# Shaping a nanobody for a bacterial DUF1971 protein

How can a binder shield greasy side chains from water without stranding the polar groups beside them? This site on a bacterial DUF1971 domain-containing protein poses that problem, mixing phenylalanines, prolines and aliphatic residues with lysines, glutamates and other hydrogen-bonding groups.

Target sequence: MNSLPDHVQQYSTSPVFTEETVPKGLLKNHNTKSGVWGLICVSEGELEYTIEDKEVHILNPNKKGVVEPEIKHHIKPLGSVSFYIKFFK

Starting nanobody: QVQLQESGGGLVQAGSSLRLACAATGSITFSYSAGWYRQAPGKQRGMVAIIRGDGTTYYADSVKGRFTISRDNAKNTVYLQMNSLKPEDTATYYCHAIGSDSDGGGRYLGFYWGQGTQVTVSS

Predicted structure:
């Protein structure tokens, strides 16, 4: 996965989600709008982050997930987890 | 432009009821997920209630049995009915929604916050 570009700025943050509160749309193949980057931040536990047909990453408090604009992806909680998403454009 | 607008906050006495509303404009729909969060001074914003696209609900333990989240898709509005209010419920209440623009199978998901409405409960 690519790193965040230096020129994007954070404009929003999701609430904290858990394995019980995660929106079901995030568990399915989806993407961000053109020009929008995401940063998946795990506070506790683990998430599986899949970039469709390319890469699978295990995210944890020491490893963030970078979501490029328009890239199809999804996440899957690996047991108990707490995470949030920062948005940049 | 897509916006969420909360209303219905105010100053009330303990034991009173209030009903908050969150109306969405533009392309936001509450079909995926919507919720209410609250933040008191010096505290972090915490979950109060959520309603998912399939209608399932989740509540914080501190509000179970007193608060009810509901959704009116025709009015594109989410409500929080707050009964038996306590001073501990004093906070700014924020609406959050996850909506999508149309696509085939890989939907764009937008994450939206309202500006907040103040609820103050005096003893």
């Amino acid at each position: 996965m690519n790193s965040l570009p230096d020129h994007v700025q954070q404009y929003s943050t999701s609430p904290v989600f858990t394995e019980e509160t995660v929106p079901k749309g995030l568990l399915k193949n989806h993407n961000t709008k053109s020009g929008v980057w995401g940063l998946i931040c795990v506070s506790e536990g683990e998430l599986e982050y899949t970039i469709e047909d390319k890469e699978v990453h295990i995210l944890n408090p020491n490893k963030k997930g970078v979501v490029e604009p328009e890239i199809k992806h999804h996440i899957k909680p690996l047991g108990s987890v707490s995470f949030y998403i920062k948005f940049f454009k | 432009q897509v916006q969420l607008q909360e209303s219905g906050g105010g100053l009330v006495q303990a034991g009173s009821s209030l009903r908050l509303a969150c109306a969405a404009t533009g392309s936001i729909t509450f079909s995926y997920s919507a919720g209410w969060y609250r933040q008191a001074p010096g505290k972090q914003r915490g979950m109060v209630a959520i309603i998912r696209g399939d209608g399932t609900t989740y509540y914080a333990d501190s509000v179970k049995g007193r608060f009810t989240i509901s959704r009116d898709n025709a009015k594109n509005t989410v409500y929080l009915q707050m009964n038996s209010l306590k001073p501990e419920d004093t906070a700014t209440y924020y609406c959050h929604a996850i909506g999508s623009d149309s696509d085939g199978g890989g939907r764009y998901l937008g994450f939206y916050w309202g500006q907040g409405t103040q609820v103050t409960v005096s003893s």

Every structure and outcome here is computed, not measured. Each variant is built on and compared with the baseline, the best design so far. Numbering runs sequentially along each chain, and residues are the nanobody's unless assigned to the target.

## Y58K and Y112L

The starting nanobody has no reliable placement on the target, so its contacts are unknown. What happens when Tyr58 in the CDR2 loop becomes lysine and Tyr112 in CDR3 becomes leucine?

Predicted binding is weaker. The placement stays uncertain, leaving no contacts to explain why.

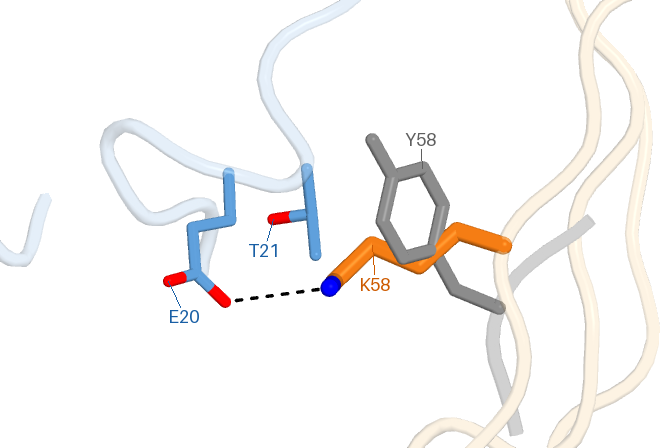
Y58K, with the old side chain gray, the new one orange, and target Glu20 and Thr21 blue. Dashes in these pictures mark polar contacts in a single prediction; the text goes by what most predictions agree on, which may be fewer bonds.

## R52K, D54S and F111S

What if Arg52 becomes lysine, while Asp54 in CDR2 and Phe111 in CDR3 both become serine?

This variant underperforms in silico. It also lacks a settled position, and the three effects cannot be separated.

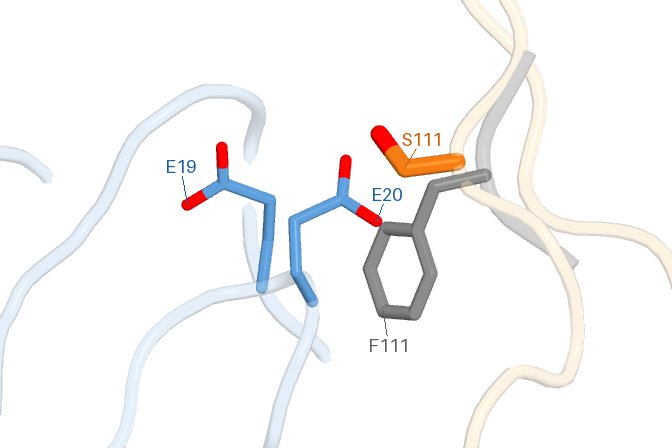
F111S near target Glu19 and Glu20, with the old binder laid onto the new pose.

## R107N

Does it matter if Arg107 in CDR3 gives way to a shorter, uncharged asparagine?

The mutation is predicted to be roughly neutral. No dependable complex emerges, and the starting design remains the baseline.

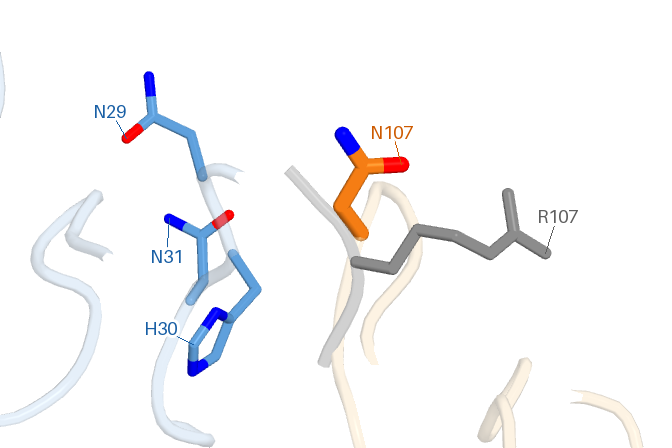
R107N with target Asn29, His30 and Asn31.

## G53D, D103E and G106F

What follows when Gly53 in CDR2 becomes aspartate, and CDR3 takes glutamate for Asp103 and phenylalanine for Gly106?

Predicted binding is greatly improved, and all three mutations enter the baseline. The complex is now well defined. Asp53 lies against target Lys24 and hydrogen-bonds to the backbone of target Lys24 and Gly25. Glu103 forms a salt bridge with target Lys33, while Phe106 rests on target Asn31 and Glu70. Replacing two glycines may also stiffen the loops, but no single mutation can take the credit.

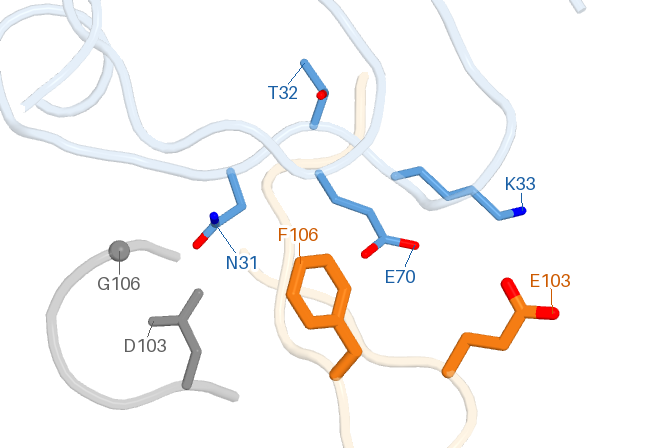
G106F and D103E with target Asn31, Thr32, Lys33 and Glu70, the old binder superimposed on the new pose.

## S33R

Ser33 in CDR1 sits against target Pro23. How does a long, charged arginine fare there?

Predicted affinity is far lower. The nanobody loses its defined placement, probably because arginine needs more room than this spot offers.

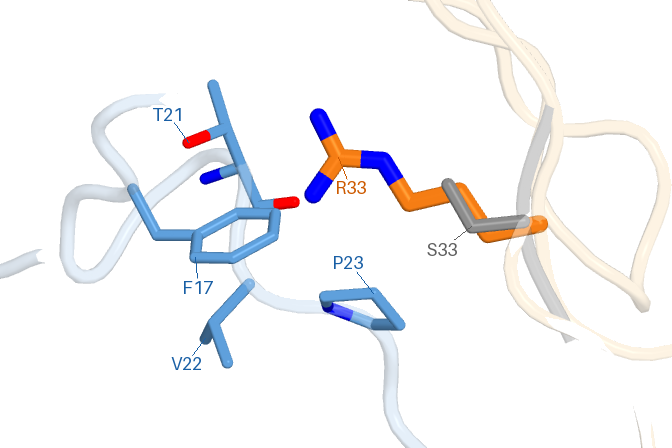
S33R laid onto the earlier pose, with target Phe17, Thr21, Val22 and Pro23.

## R107Y, L109I and F111E

In CDR3, Arg107 grazes target Asn31, and Leu109 touches target Leu26 and His30 while pairing backbones with Asn31. Phe111 nestles among target Ser14, Phe17, Leu26, Ile85 and Phe87. What do tyrosine, isoleucine and glutamate do in their respective places?

Together they are predicted to be strongly deleterious. Tyr107 makes no lasting contact, Ile109 keeps the backbone bond but loses target Leu26, and Phe106 loses its packing. Glu111 hydrogen-bonds to target Ser12 but retains only Phe87 of the target's hydrophobic cluster. Putting a charge in that cluster is a plausible cause, though it is not tested alone.

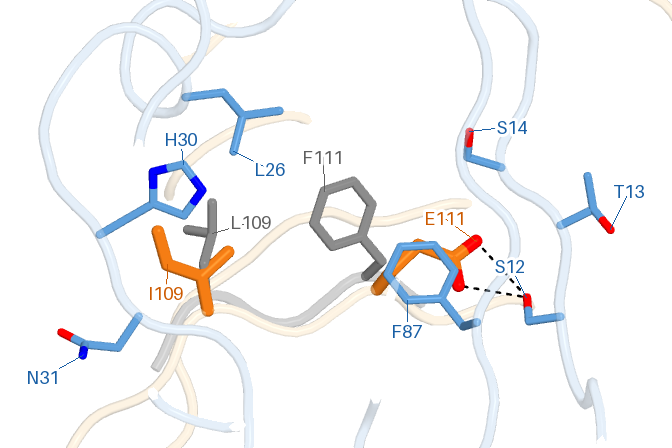
F111E and L109I with target Ser12, Leu26, His30, Asn31 and Phe87.

## D53N and I98N

Asp53 bonds to the target backbone at Lys24 and Gly25, and Ile98 in CDR3 touches target Phe17. What if both become asparagine?

Predicted binding is much weaker, with no trustworthy placement. Either losing a negative charge beside lysine or putting an amide against an aromatic ring could be responsible.

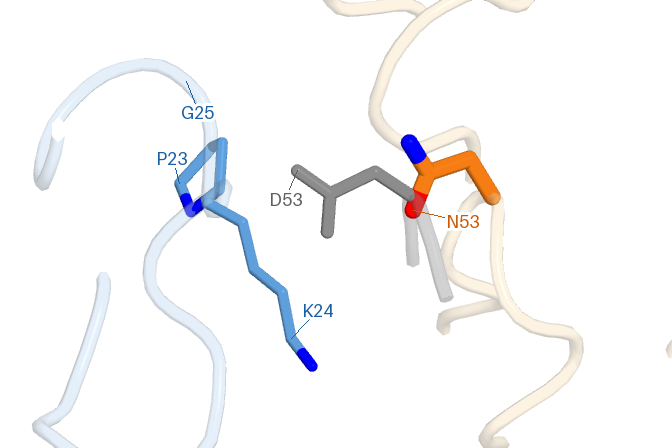
D53N with target Pro23, Lys24 and Gly25.

## D53S, Y58H and E103D

Asp53 meets target Lys24 and Gly25, Tyr58 leans on target Glu20 and Thr21, and Glu103 pairs with target Lys33. How do the smaller serine, histidine and aspartate compare?

The variant underperforms badly in silico and cannot be positioned reliably. The shorter side chains may fail to reach their partners.

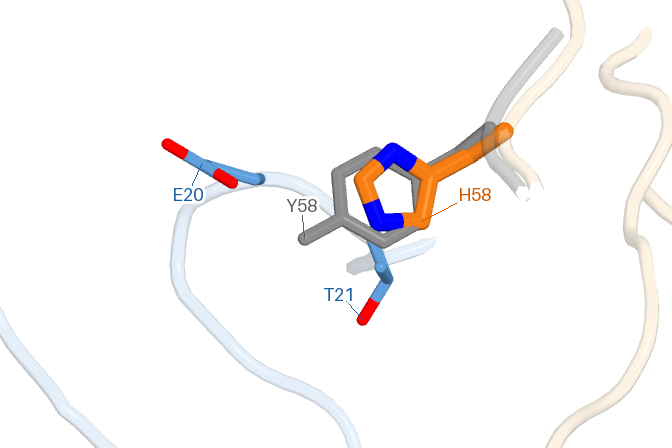
Y58H with target Glu20 and Thr21.

## I98L

Ile98 contacts target Phe17. Does its isomer leucine behave any differently?

Predicted affinity is much lower. Leu98 has no consistent target contact, Phe106 leaves target Glu70, and Leu109 loses its backbone bond to target Asn31. Moving the side-chain branch one carbon outward seems to disturb much of CDR3.

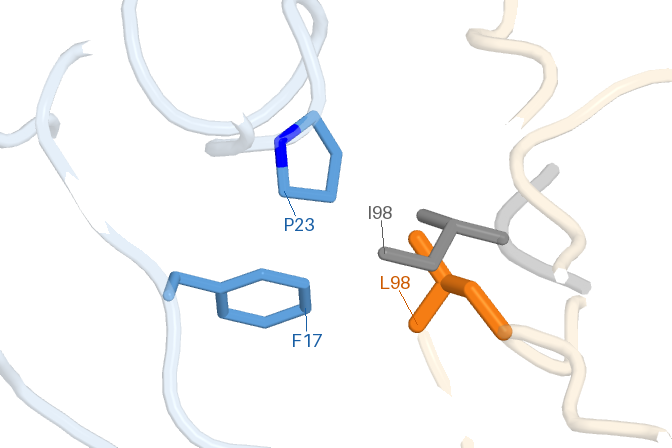
I98L with target Phe17 and Pro23.

## S33W and E103Q

Ser33 touches target Pro23, and Glu103 pairs with target Lys33. What comes of tryptophan at the first position and glutamine at the second?

Predicted binding is sharply reduced, and the arrangement becomes uncertain. Tryptophan may crowd the interface, while neutral glutamine cannot form a salt bridge.

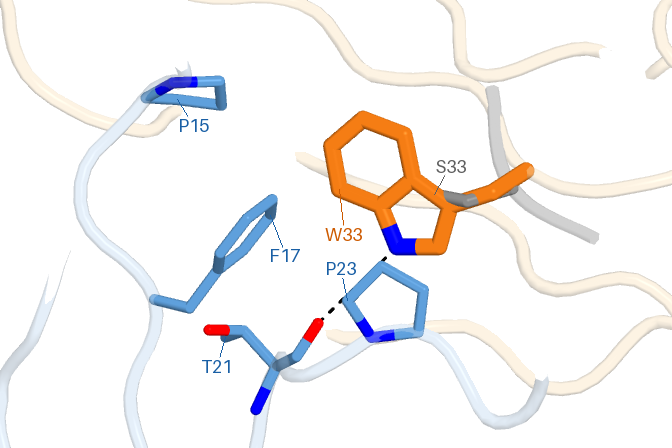
S33W with target Pro15, Phe17, Thr21 and Pro23.

## D53Q and L109G

Asp53 contacts target Lys24 and Gly25, while Leu109 engages target Leu26, His30 and Asn31. What if they become glutamine and glycine?

The pair is predicted to be highly deleterious, leaving no clear binding mode. Glycine removes a hydrophobic side chain and may loosen the paired backbone, although the change at 53 could also contribute.

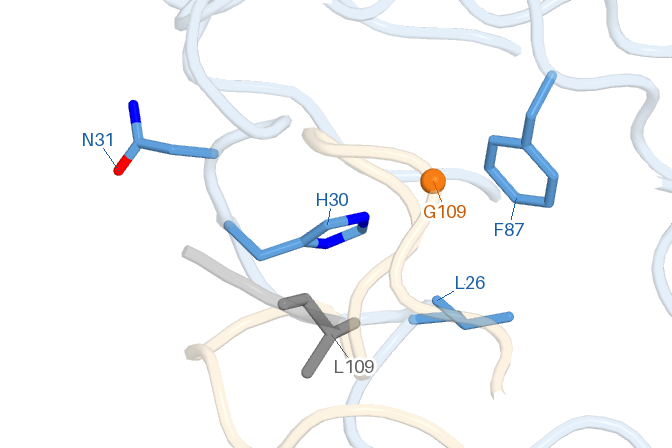
L109G laid onto the earlier pose, with target Leu26, His30, Asn31 and Phe87.

## R52L and Y58F

In CDR2, Arg52 hydrogen-bonds to the backbone of target Glu20, and Tyr58 lies against target Glu20 and Thr21. How do the less polar leucine and phenylalanine fare?

This variant outperforms the baseline in silico and replaces it. Leu52 contacts target Thr21, and Phe58 keeps both of tyrosine's partners, although Asp53 loses its hydrogen bonds to the target backbone. Nonpolar groups cost less to remove from water, which may outweigh the lost bonds. The two mutations' shares are unknown.

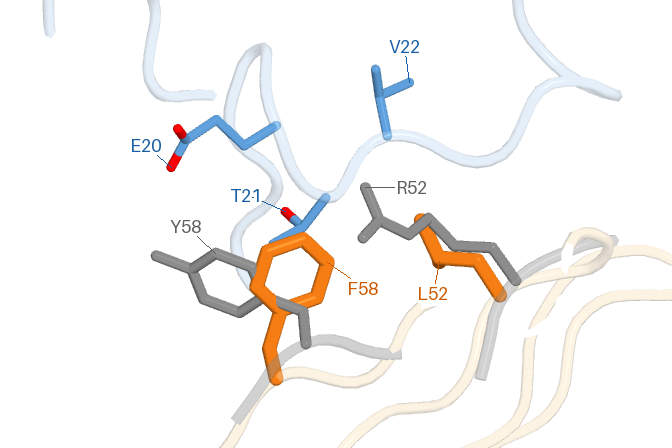
R52L and Y58F with target Glu20, Thr21 and Val22.

## Y32R and S33A

In CDR1, Tyr32 covers target Gly25 and Ser33 meets target Pro23. What happens with arginine and alanine in their places?

Predicted binding is far weaker, and the nanobody has no settled position. The flat ring may suit the exposed backbone at glycine, or serine's hydroxyl may matter as well as its size.

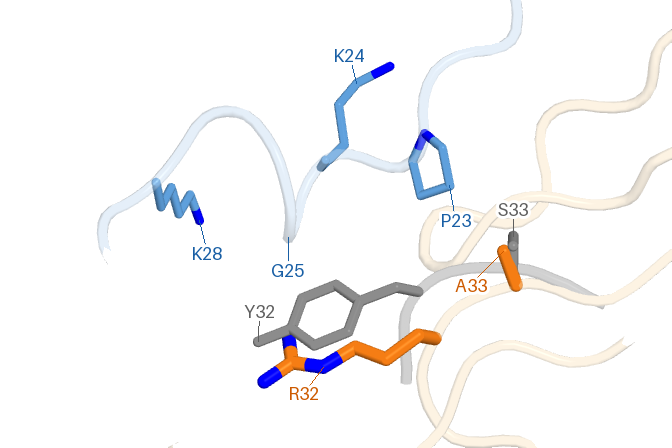
Y32R and S33A with target Pro23, Lys24, Gly25 and Lys28.

## F58Y and L109Y

Phe58 touches target Glu20 and Thr21, and Leu109 sits by target Leu26, His30 and Asn31. What if both become tyrosine?

Predicted affinity falls steeply, with no dependable placement. Tyr58 fits a well-defined complex in the previous baseline, so suspicion falls mainly on the bulkier ring at 109.

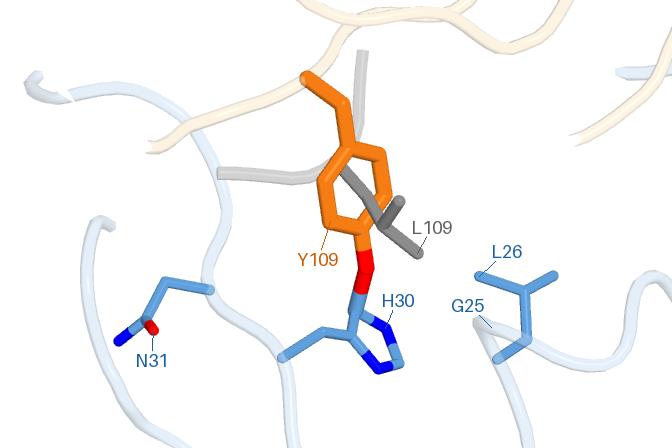
L109Y with target Gly25, Leu26, His30 and Asn31.

## I98V

Ile98 still rests against target Phe17. What does trimming it by one carbon, to valine, do?

The mutation is predicted to be beneficial and joins the baseline. Val98 contacts target Pro23 instead, and Tyr32 gains a contact with target Lys24 as Asp53 loses one. Valine keeps the beta branch that leucine and asparagine lack, so it may preserve the loop's shape while allowing a closer fit.

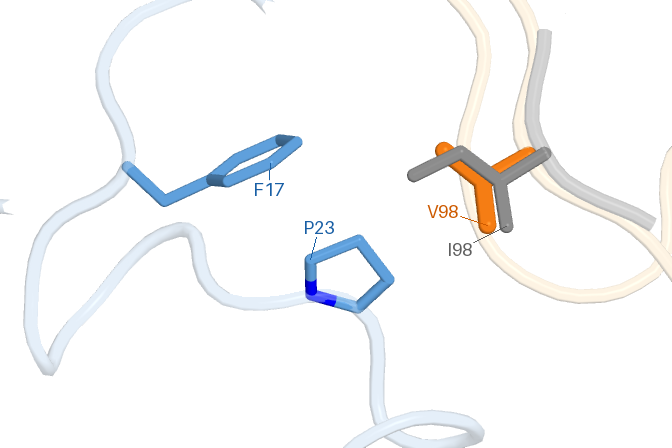
I98V with target Phe17 and Pro23.

## F106N and Y108S

In CDR3, Phe106 lies on target Asn31 and Glu70, and Tyr108 on target Asn31 and Lys33. How do asparagine and serine suit these polar neighbours?

Predicted binding is reduced, so the baseline stands. Asn106 only brushes target Asn31, and Ser108 only skims target Asn31, Thr32 and Lys33. Asp101 gains a salt bridge to target Lys33, and Arg107's hydrogen bond to target Asn31 becomes backbone-to-backbone. These changes apparently cannot replace the broad surfaces of the rings.

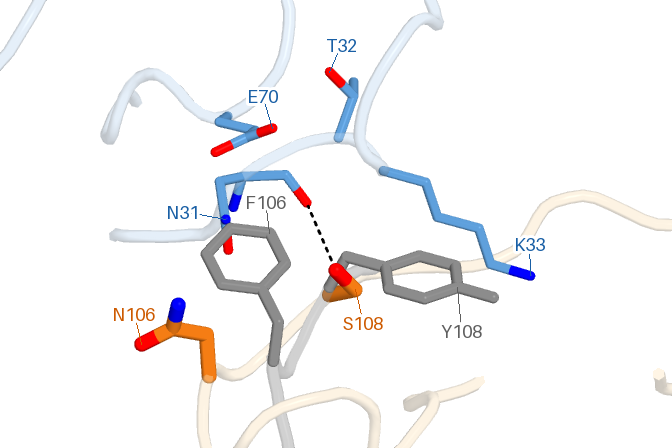
Y108S and F106N with target Asn31, Thr32, Lys33 and Glu70.

## What this target wants from a binder

The best design carries R52L, G53D, Y58F, I98V, D103E and G106F. It far outperforms the start in silico, and its interface is predicted with confidence.

Final sequence: QVQLQESGGGLVQAGSSLRLACAATGSITFSYSAGWYRQAPGKQRGMVAIILDDGTTFYADSVKGRFTISRDNAKNTVYLQMNSLKPEDTATYYCHAVGSDSEGGFRYLGFYWGQGTQVTVSS

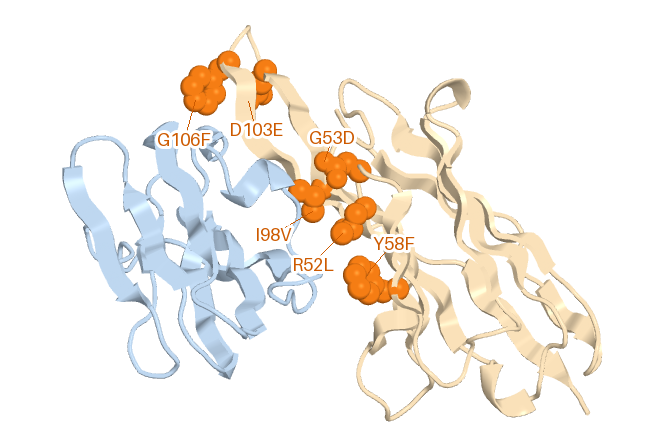
The final complex, with the target pale blue, the binder pale orange and side chains that differ from the start as orange spheres.

The predictions favor a hydrophobic anchor in CDR3. Phe111 fits against target Phe17, Leu26, Ile85 and Phe87, while Leu109 contacts target Gly25, Leu26 and His30 and pairs backbones with target Asn31. Aromatic rings at 106 and 108 cover the polar surface around target Asn31. Position 98 does best with a compact, beta-branched side chain, valine ahead of isoleucine.

Around this core, the models favor Tyr32 and a small Ser33 near target Pro23, along with the nonpolar pairing of Leu52 and Phe58. In the final complex, Asp54 forms a salt bridge with target Lys24, and Tyr37, His96 and Trp113 gather around target Pro15. Asp53 and Glu103 are retained, but neither is tested alone or stands out among the final contacts.

The predictions argue most directly against arginine at 33 and leucine at 98. Combined mutations also suggest avoiding tryptophan at 33, a charge at 111, glycine or tyrosine at 109, and small polar replacements for the rings at 106 and 108.